An exposed strand edge poses a particular chemical problem. Its backbone offers hydrogen bonds, but water already satisfies them, so a partner must pair with the strand and also suit the side chains around it. On this DUF3037 domain-containing protein from Paraburkholderia, those neighbors mix aromatic rings and aliphatic helix faces with charged groups.

The target sequence is: MMKHACRYAIVRFMPYVETGEFANVGIVLMSPTAKYFGYRMLDRVRRVTAFFDELDPNIFRKARKTYLDEMTRIGSSIESAFVDAAKGPSANYAKFAFTELVKPRQAIMYADEERVILTDDPAEKLIELFDHYVGRVFATKAYQEREVER

The starting design, a 63-residue minibinder, is: MVKIGDVIISIEKKGKFYSLVLRSRDEDDGDYFPVEGMSFFDLDEAKKAMKIVIKQEKEKAKQ

Computed backbone of the complex, before any changes:
Amino acid sequence: MMKHACRYAIVRFMPYVETGEFANVGIVLMSPTAKYFGYRMLDRVRRVTAFFDELDPNIFRKARKTYLDEMTRIGSSIESAFVDAAKGPSANYAKFAFTELVKPRQAIMYADEERVILTDDPAEKLIELFDHYVGRVFATKAYQEREVER
Amino acid sequence: MVKIGDVIISIEKKGKFYSLVLRSRDEDDGDYFPVEGMSFFDLDEAKKAMKIVIKQEKEKAKQ
Repeated sequence: MMKHACRYAIVRFMPYVETGEFANVGIVLMSPTAKYFGYRMLDRVRRVTAFFDELDPNIFRKARKTYLDEMTRIGSSIESAFVDAAKGPSANYAKFAFTELVKPRQAIMYADEERVILTDDPAEKLIELFDHYVGRVFATKAYQEREVER
Repeated sequence: MVKIGDVIISIEKKGKFYSLVLRSRDEDDGDYFPVEGMSFFDLDEAKKAMKIVIKQEKEKAKQ
């Protein structure tokens, strides 16, 4: 059973610094030993606008697009590091690139603190983390009906 | 390429790398944009992940 150390962060959307209120809107994850980089972002605005009911939805859409563009750019750099063995230790470069992506920023869409988790399947773990932190699957009616039989 | 409701899922080869991409239809303009991406060195791993993503999107589409 092979375990991979994965680095991940929760992507958050905080449109108003004045209150510090935020929503979890995505997960980004990388593992040098598995040569894996992946991310998932919330694709519907309804959860965000339901909480921030005065917010113009385009503010979220633009912030999401900017963050997706950044993840695409950094992901390409990480992918290149995984392929190019002749460029020295590719794991160190991938870690550097991921750290740049998730470093603290003063922006309405940002990554929380970087975390580490072990898994034998990073892609499955990404999906699980998104379902947990963003989807809150454990709190849905469908999930509760399956888990609780009275 | 697999289409499930408003979502398109595909695996694309980019050089020596396999990219699994989920595109979702934008609620505002109707254009598809990448919302989930996974990069794999091994095609078999990309295919395995694609099956998981397809299953999950099918469950969402039932709502």

The binder's fourth strand runs alongside the target's, with binder V35, G37 and S39 making backbone hydrogen bonds to target M41, Y39 and F37, respectively. Binder loops and a helix add contacts around this pairing. Every structure and every effect on binding described here is predicted by computation, and none has been measured. Each trial edits the best design so far, called the parent, and is judged against it.

Trial 1 makes K16->D in a binder loop, where the lysine rests against target V83. The edit is predicted to be neutral, and the parent stays. Aspartate keeps the V83 contact, and elsewhere binder K48 gains a salt bridge to target D121. The lysine's positive charge seems unnecessary beside this nonpolar neighbor.

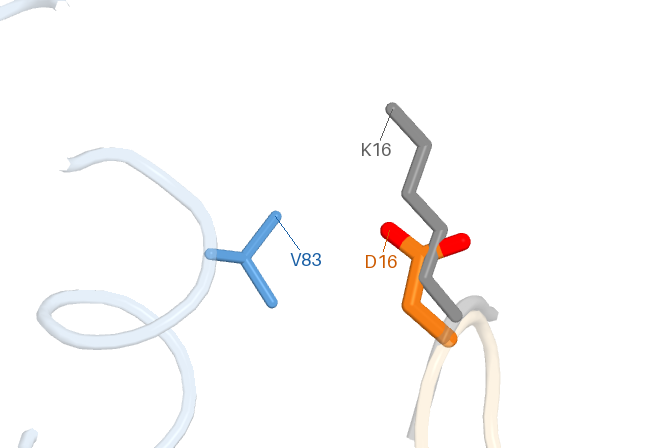
Binder K16->D beside target V83, with the old side chain in gray, the new one in orange and target residues in blue. These views use one predicted model apiece and draw its polar contacts as dashes; the discussion ignores those that don't recur across predictions.

In trial 2, E27->H replaces a loop glutamate that lies against target R44, forms a salt bridge with it and hydrogen-bonds to the backbone of target V45. This design is predicted to bind better and becomes the parent. Histidine only grazes target R44 and R61, but binder D26 now leans on R61 and pairs with target R64. Binder K48 also bridges to target D121, while binder F41 loses touch with target V83. Removing a charge from this acidic loop may let it settle into a better position.

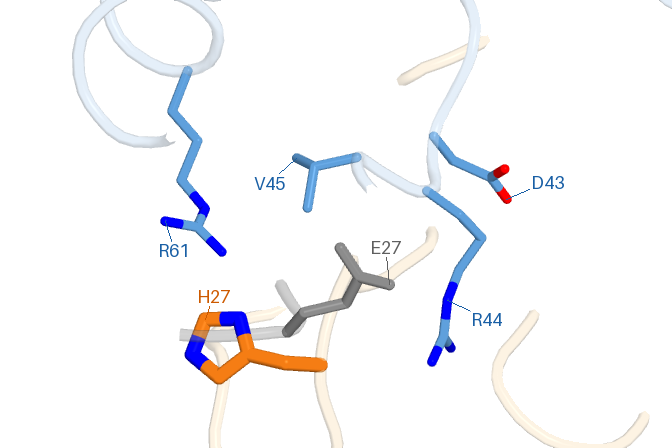
Binder E27->H with target D43, R44, V45 and R61.

Trial 3 introduces E36->W on the pairing strand, where the glutamate lies along target R40 and forms a salt bridge with it. The change is predicted to be strongly deleterious. No reliable bound arrangement emerges, so new contacts cannot be described. A likely cost is the loss of the arginine's charge partner, perhaps compounded by the bulk of tryptophan.

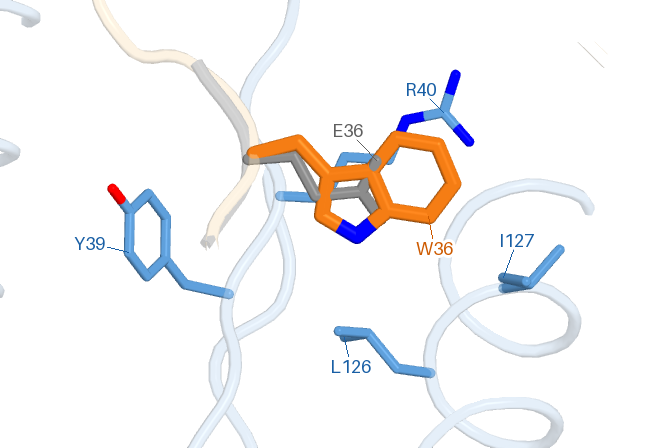
Binder E36->W among target Y39, R40, L126 and I127.

Trial 4, K14->H, alters a lysine on the binder's second strand that only brushes target E79. The edit is computed to be unfavorable. The binder cannot be placed with confidence, and so faint an original contact does little to explain why. Possibly a long, positive side chain suits the approach to E79 better than a short, mostly neutral ring.

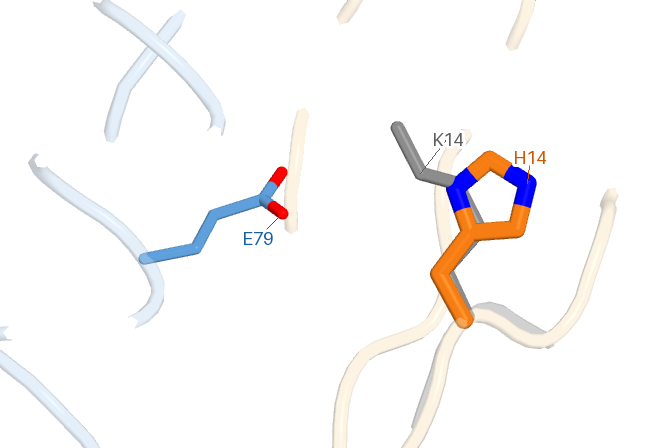
Binder K14->H near target E79.

With K16->E, trial 5 returns to the loop lysine that rests on target V83. The variant is predicted to bind worse. Glutamate still touches V83, and binder F41 regains its own contact there. Since aspartate is tolerated at this position, negative charge alone cannot be the cause, and the contacts leave the difference unexplained.

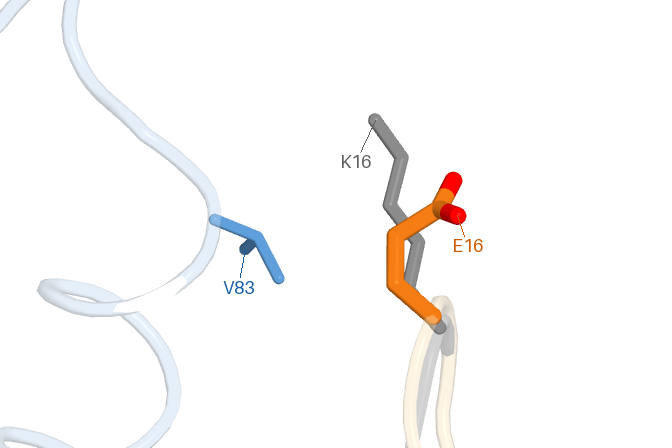
Binder K16->E next to target V83.

Trial 6 makes P34->S in the pairing strand, where proline sits at the fringe of target Y39 and L68. The substitution is predicted to be deleterious. Serine retains only a glancing contact with L68. Elsewhere, binder D28 forms a salt bridge with target R44, binder R25 comes close to that same positive charge, and binder F41 meets target V83. Proline restricts the backbone, so its value may lie in holding the local shape.

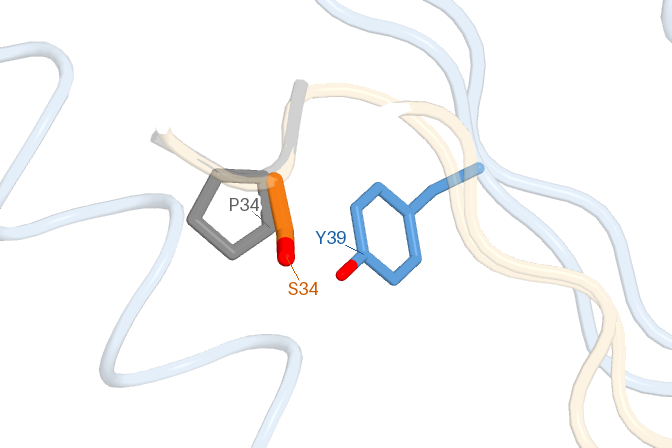
Binder P34->S beside target Y39.

The edit in trial 7 is F40->S, at a strand phenylalanine nestled against target Y36 and A123. The result is predicted to bind far worse, with no dependable model of the complex. A small hydroxyl-bearing side chain cannot cover the nonpolar surface that a phenyl ring does, and that lost burial probably accounts for the decline.

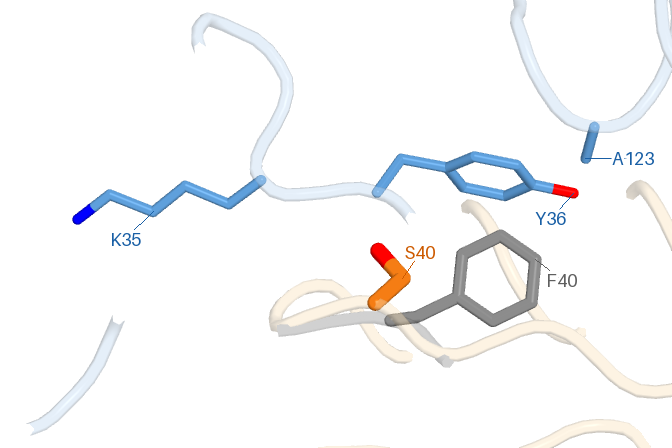
Binder F40->S with target K35, Y36 and A123.

Trial 8 tests M38->R. This strand methionine fits among target Y36, A123, L126 and I127, where the target's strand meets a helix. Arginine is computed to be highly unfavorable, and the binder's placement becomes uncertain. The likely reason is that its charged group would have to shed water to enter a largely nonpolar patch.

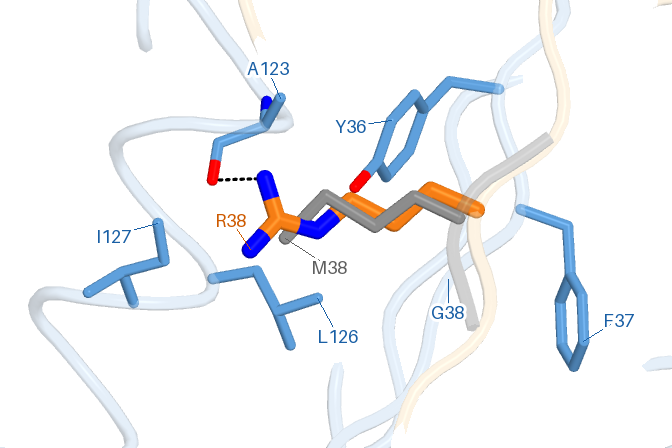
Binder M38->R among target Y36, A123, L126 and I127.

In trial 9, E36->P again replaces the glutamate that pairs with target R40. The edit is predicted to be severely deleterious and yields no trustworthy bound structure. Like tryptophan, proline gives up the salt bridge, and it may also distort the strand. That such different replacements both fare badly suggests that the glutamate itself matters.

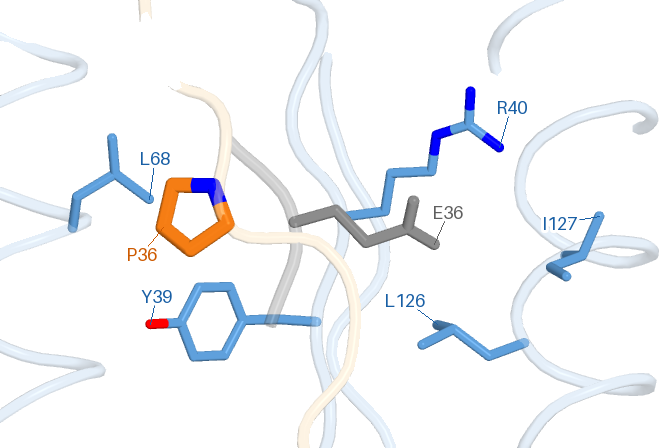
Binder E36->P with target Y39, R40, L68, L126 and I127.

Trial 10 makes V35->A. The valine pairs through its backbone with target M41, while its side chain presses against M41 and target D43. This design is predicted to bind far better and becomes the parent, carrying H27 with it. Alanine keeps the backbone pairing and gives up the side-chain contacts. Meanwhile binder P34 gains a backbone hydrogen bond to target Y39, binder F33 reaches target D43, and binder F41 returns to target V83. The branched valine may have been propping the surfaces apart, so that a methyl group lets its neighbors fit more closely.

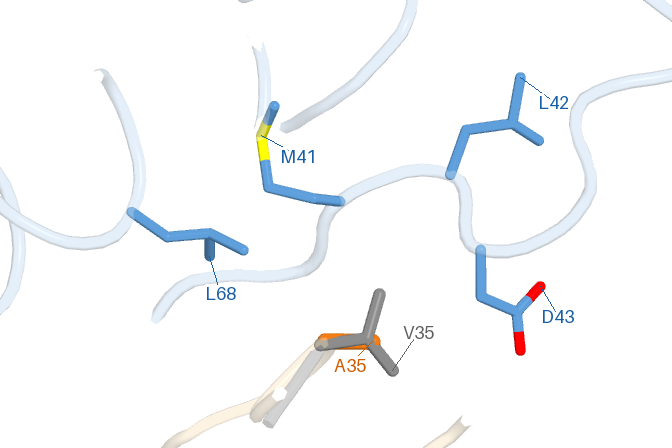
Binder V35->A with target M41, L42, D43 and L68.

Trial 11 moves to the binder's helix with K48->H, at the lysine that forms a salt bridge with target D121. The change is computed to be unfavorable. Histidine hydrogen-bonds to D121, and binder E45 no longer sits near that like charge. A mostly neutral ring is apparently an incomplete substitute for a full positive charge.

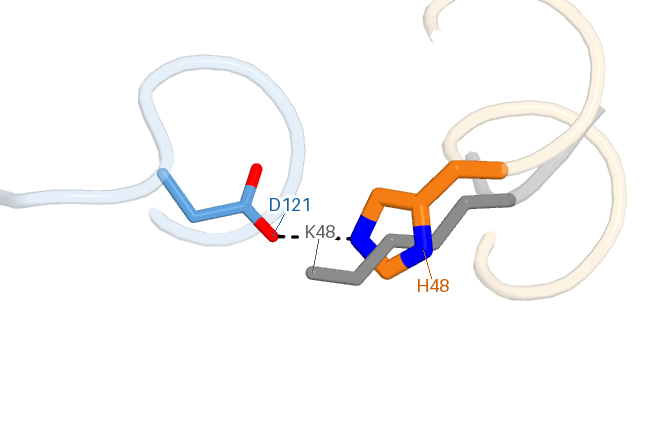
Binder K48->H facing target D121.

Trial 12, K48->M, replaces the same partner of target D121 with an uncharged chain of similar shape. The design is predicted to bind worse. Methionine finds no lasting contact, and binder E45 is again clear of D121. Together, these variants suggest that lysine contributes through its charge more than its length.

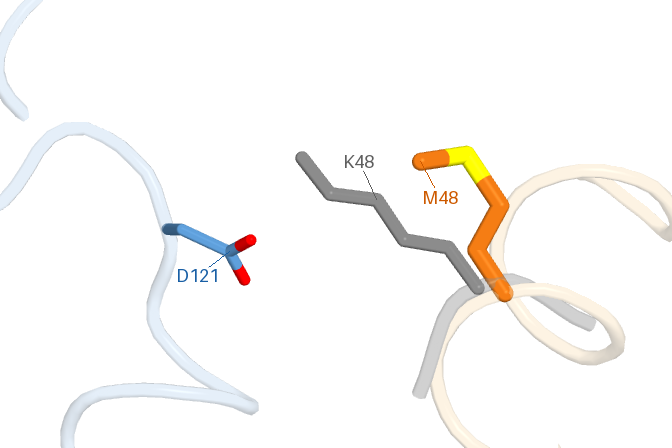
Binder K48->M facing target D121.

In trial 13, F41->G acts on a loop phenylalanine that lies against target K35 and V83. This edit is predicted to be deleterious. Glycine makes no persistent contact, and the close approach of binder E45 to target D121 also disappears. Losing the ring probably uncovers nonpolar surface, and glycine may loosen the loop as well.

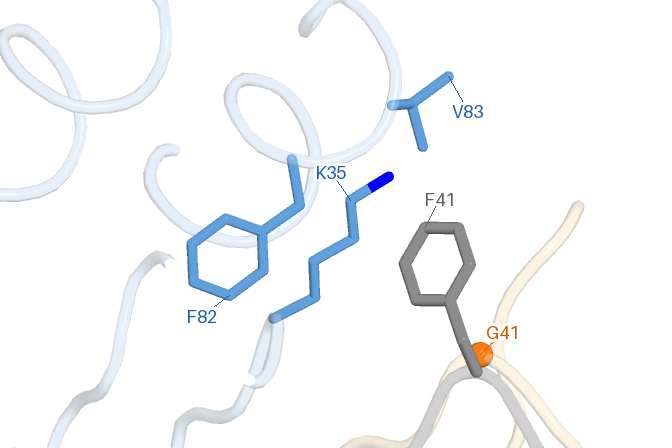
Binder F41->G with target K35, F82 and V83.

Trial 14 makes H27->P at the loop histidine, which in this parent just skims target R61. Proline is computed to be unfavorable, so histidine stays. The new ring does rest against target R44, but its rigid backbone may keep the loop from its preferred shape. An added contact need not repay the strain of making it.

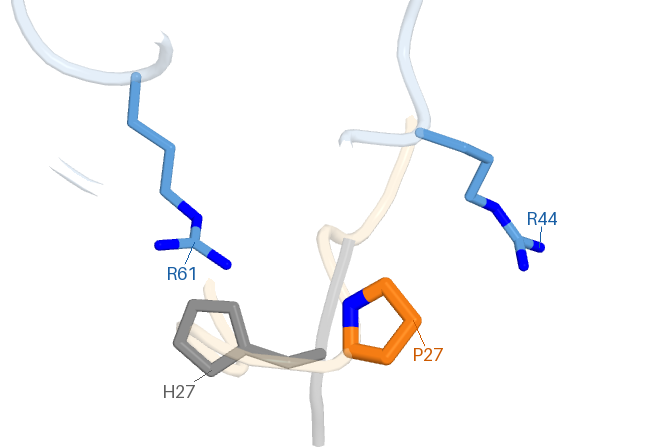
Binder H27->P near target R44 and R61.

Trial 15 combines G37->M/Q56->R. The strand glycine pairs through its backbone with target Y39, and the helix glutamine hydrogen-bonds to target D131. Together the edits are predicted to be beneficial, and both pass into the parent. Methionine preserves the pairing and lays its side chain against target F37 and Y39. Arginine lies against target R40 despite their like charges, and binder E57 loses its salt bridge to R40. Covering the aromatic rings is a plausible source of the gain, but neither edit is tested alone, so neither can claim the credit.

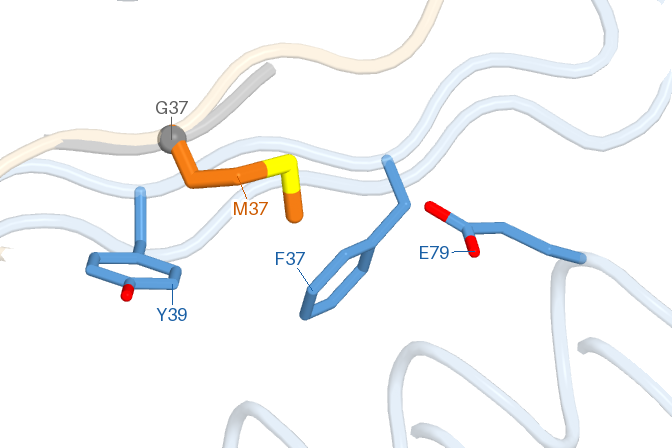
Binder G37->M with target F37, Y39 and E79.

Trial 16 places V7->S on the binder's second strand, where valine has only a marginal contact with target D43. The effect is predicted to be neutral, and the parent keeps valine. Serine has no stable contact with the target, which fits a position too peripheral to matter much.

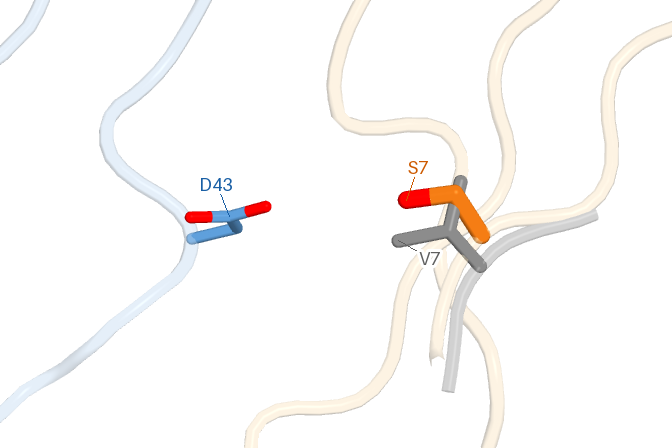
Binder V7->S near target D43.

Trial 17 makes M38->H, at the strand methionine that now touches target Y36, L126 and I127. The edit is computed to be favorable and is carried forward. Histidine sits against target Y36, A123 and I127 and adds a hydrogen bond to Y36, while binder F41 loses a contact with target F82. Unlike arginine, histidine is readily neutral, so it can probably occupy this patch and engage the tyrosine without burying a charge.

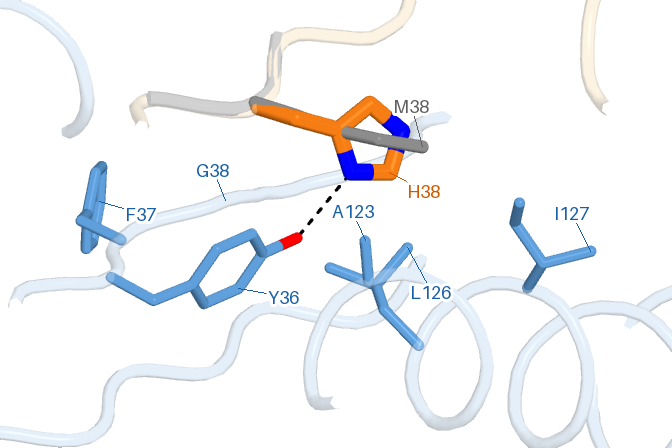
Binder M38->H among target Y36, A123, L126 and I127.

Trial 18 applies H38->K/F41->Y. The histidine hydrogen-bonds to target Y36 and contacts Y36, A123 and I127, while the phenylalanine rests on target K35. The combination is predicted to bind far worse and is not kept. Lysine touches target Y36 and L126 but lacks the hydrogen bond, tyrosine stays on K35, and binder I52 parts from target E124. A charge in the nonpolar patch would echo the arginine result, although the tyrosine's share cannot be separated.

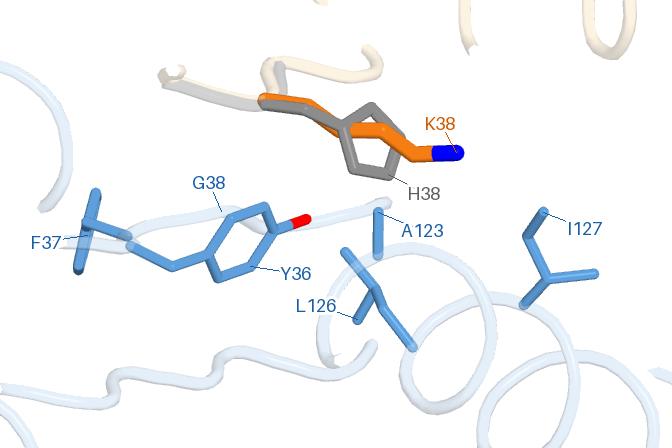
Binder H38->K among target Y36, A123, L126 and I127.

The best design overall comes from trial 17 and carries E27->H/V35->A/G37->M/M38->H/Q56->R. It is predicted to bind far better than the starting design, and its interface is modelled with confidence.

Its sequence is: MVKIGDVIISIEKKGKFYSLVLRSRDHDDGDYFPAEMHSFFDLDEAKKAMKIVIKREKEKAKQ

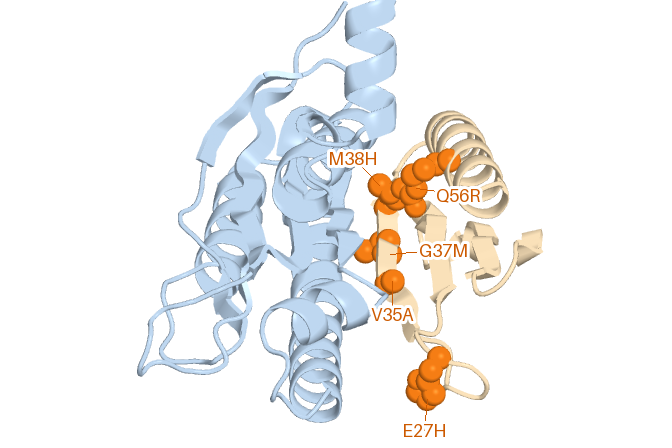
The whole final complex, with the target in pale blue, the binder in pale orange and the side chains that differ from the start as orange spheres.

For this target, the predictions favor a binder strand whose positions 35, 37 and 39 pair with the backbone of target M41, Y39 and F37. Along that strand they prefer proline at 34, a small alanine at 35, glutamate at 36 facing target R40, and phenylalanine at 40 against target Y36 and A123. Binder position 38 does best with histidine, which can both fill space and hydrogen-bond to target Y36. Methionine at 37, over the target's aromatic rings, is favored in combination with arginine at 56.

Around the strand, the predictions favor keeping the binder's ring at 41 against target K35, lysine at 48 opposite target D121 and lysine at 14 near target E79, with histidine over glutamate or proline at loop position 27. They argue against crowding position 35, giving up the salt bridges at 36 and 48, stripping the rings from 40 and 41, or pushing a positive charge into the nonpolar patch that receives position 38.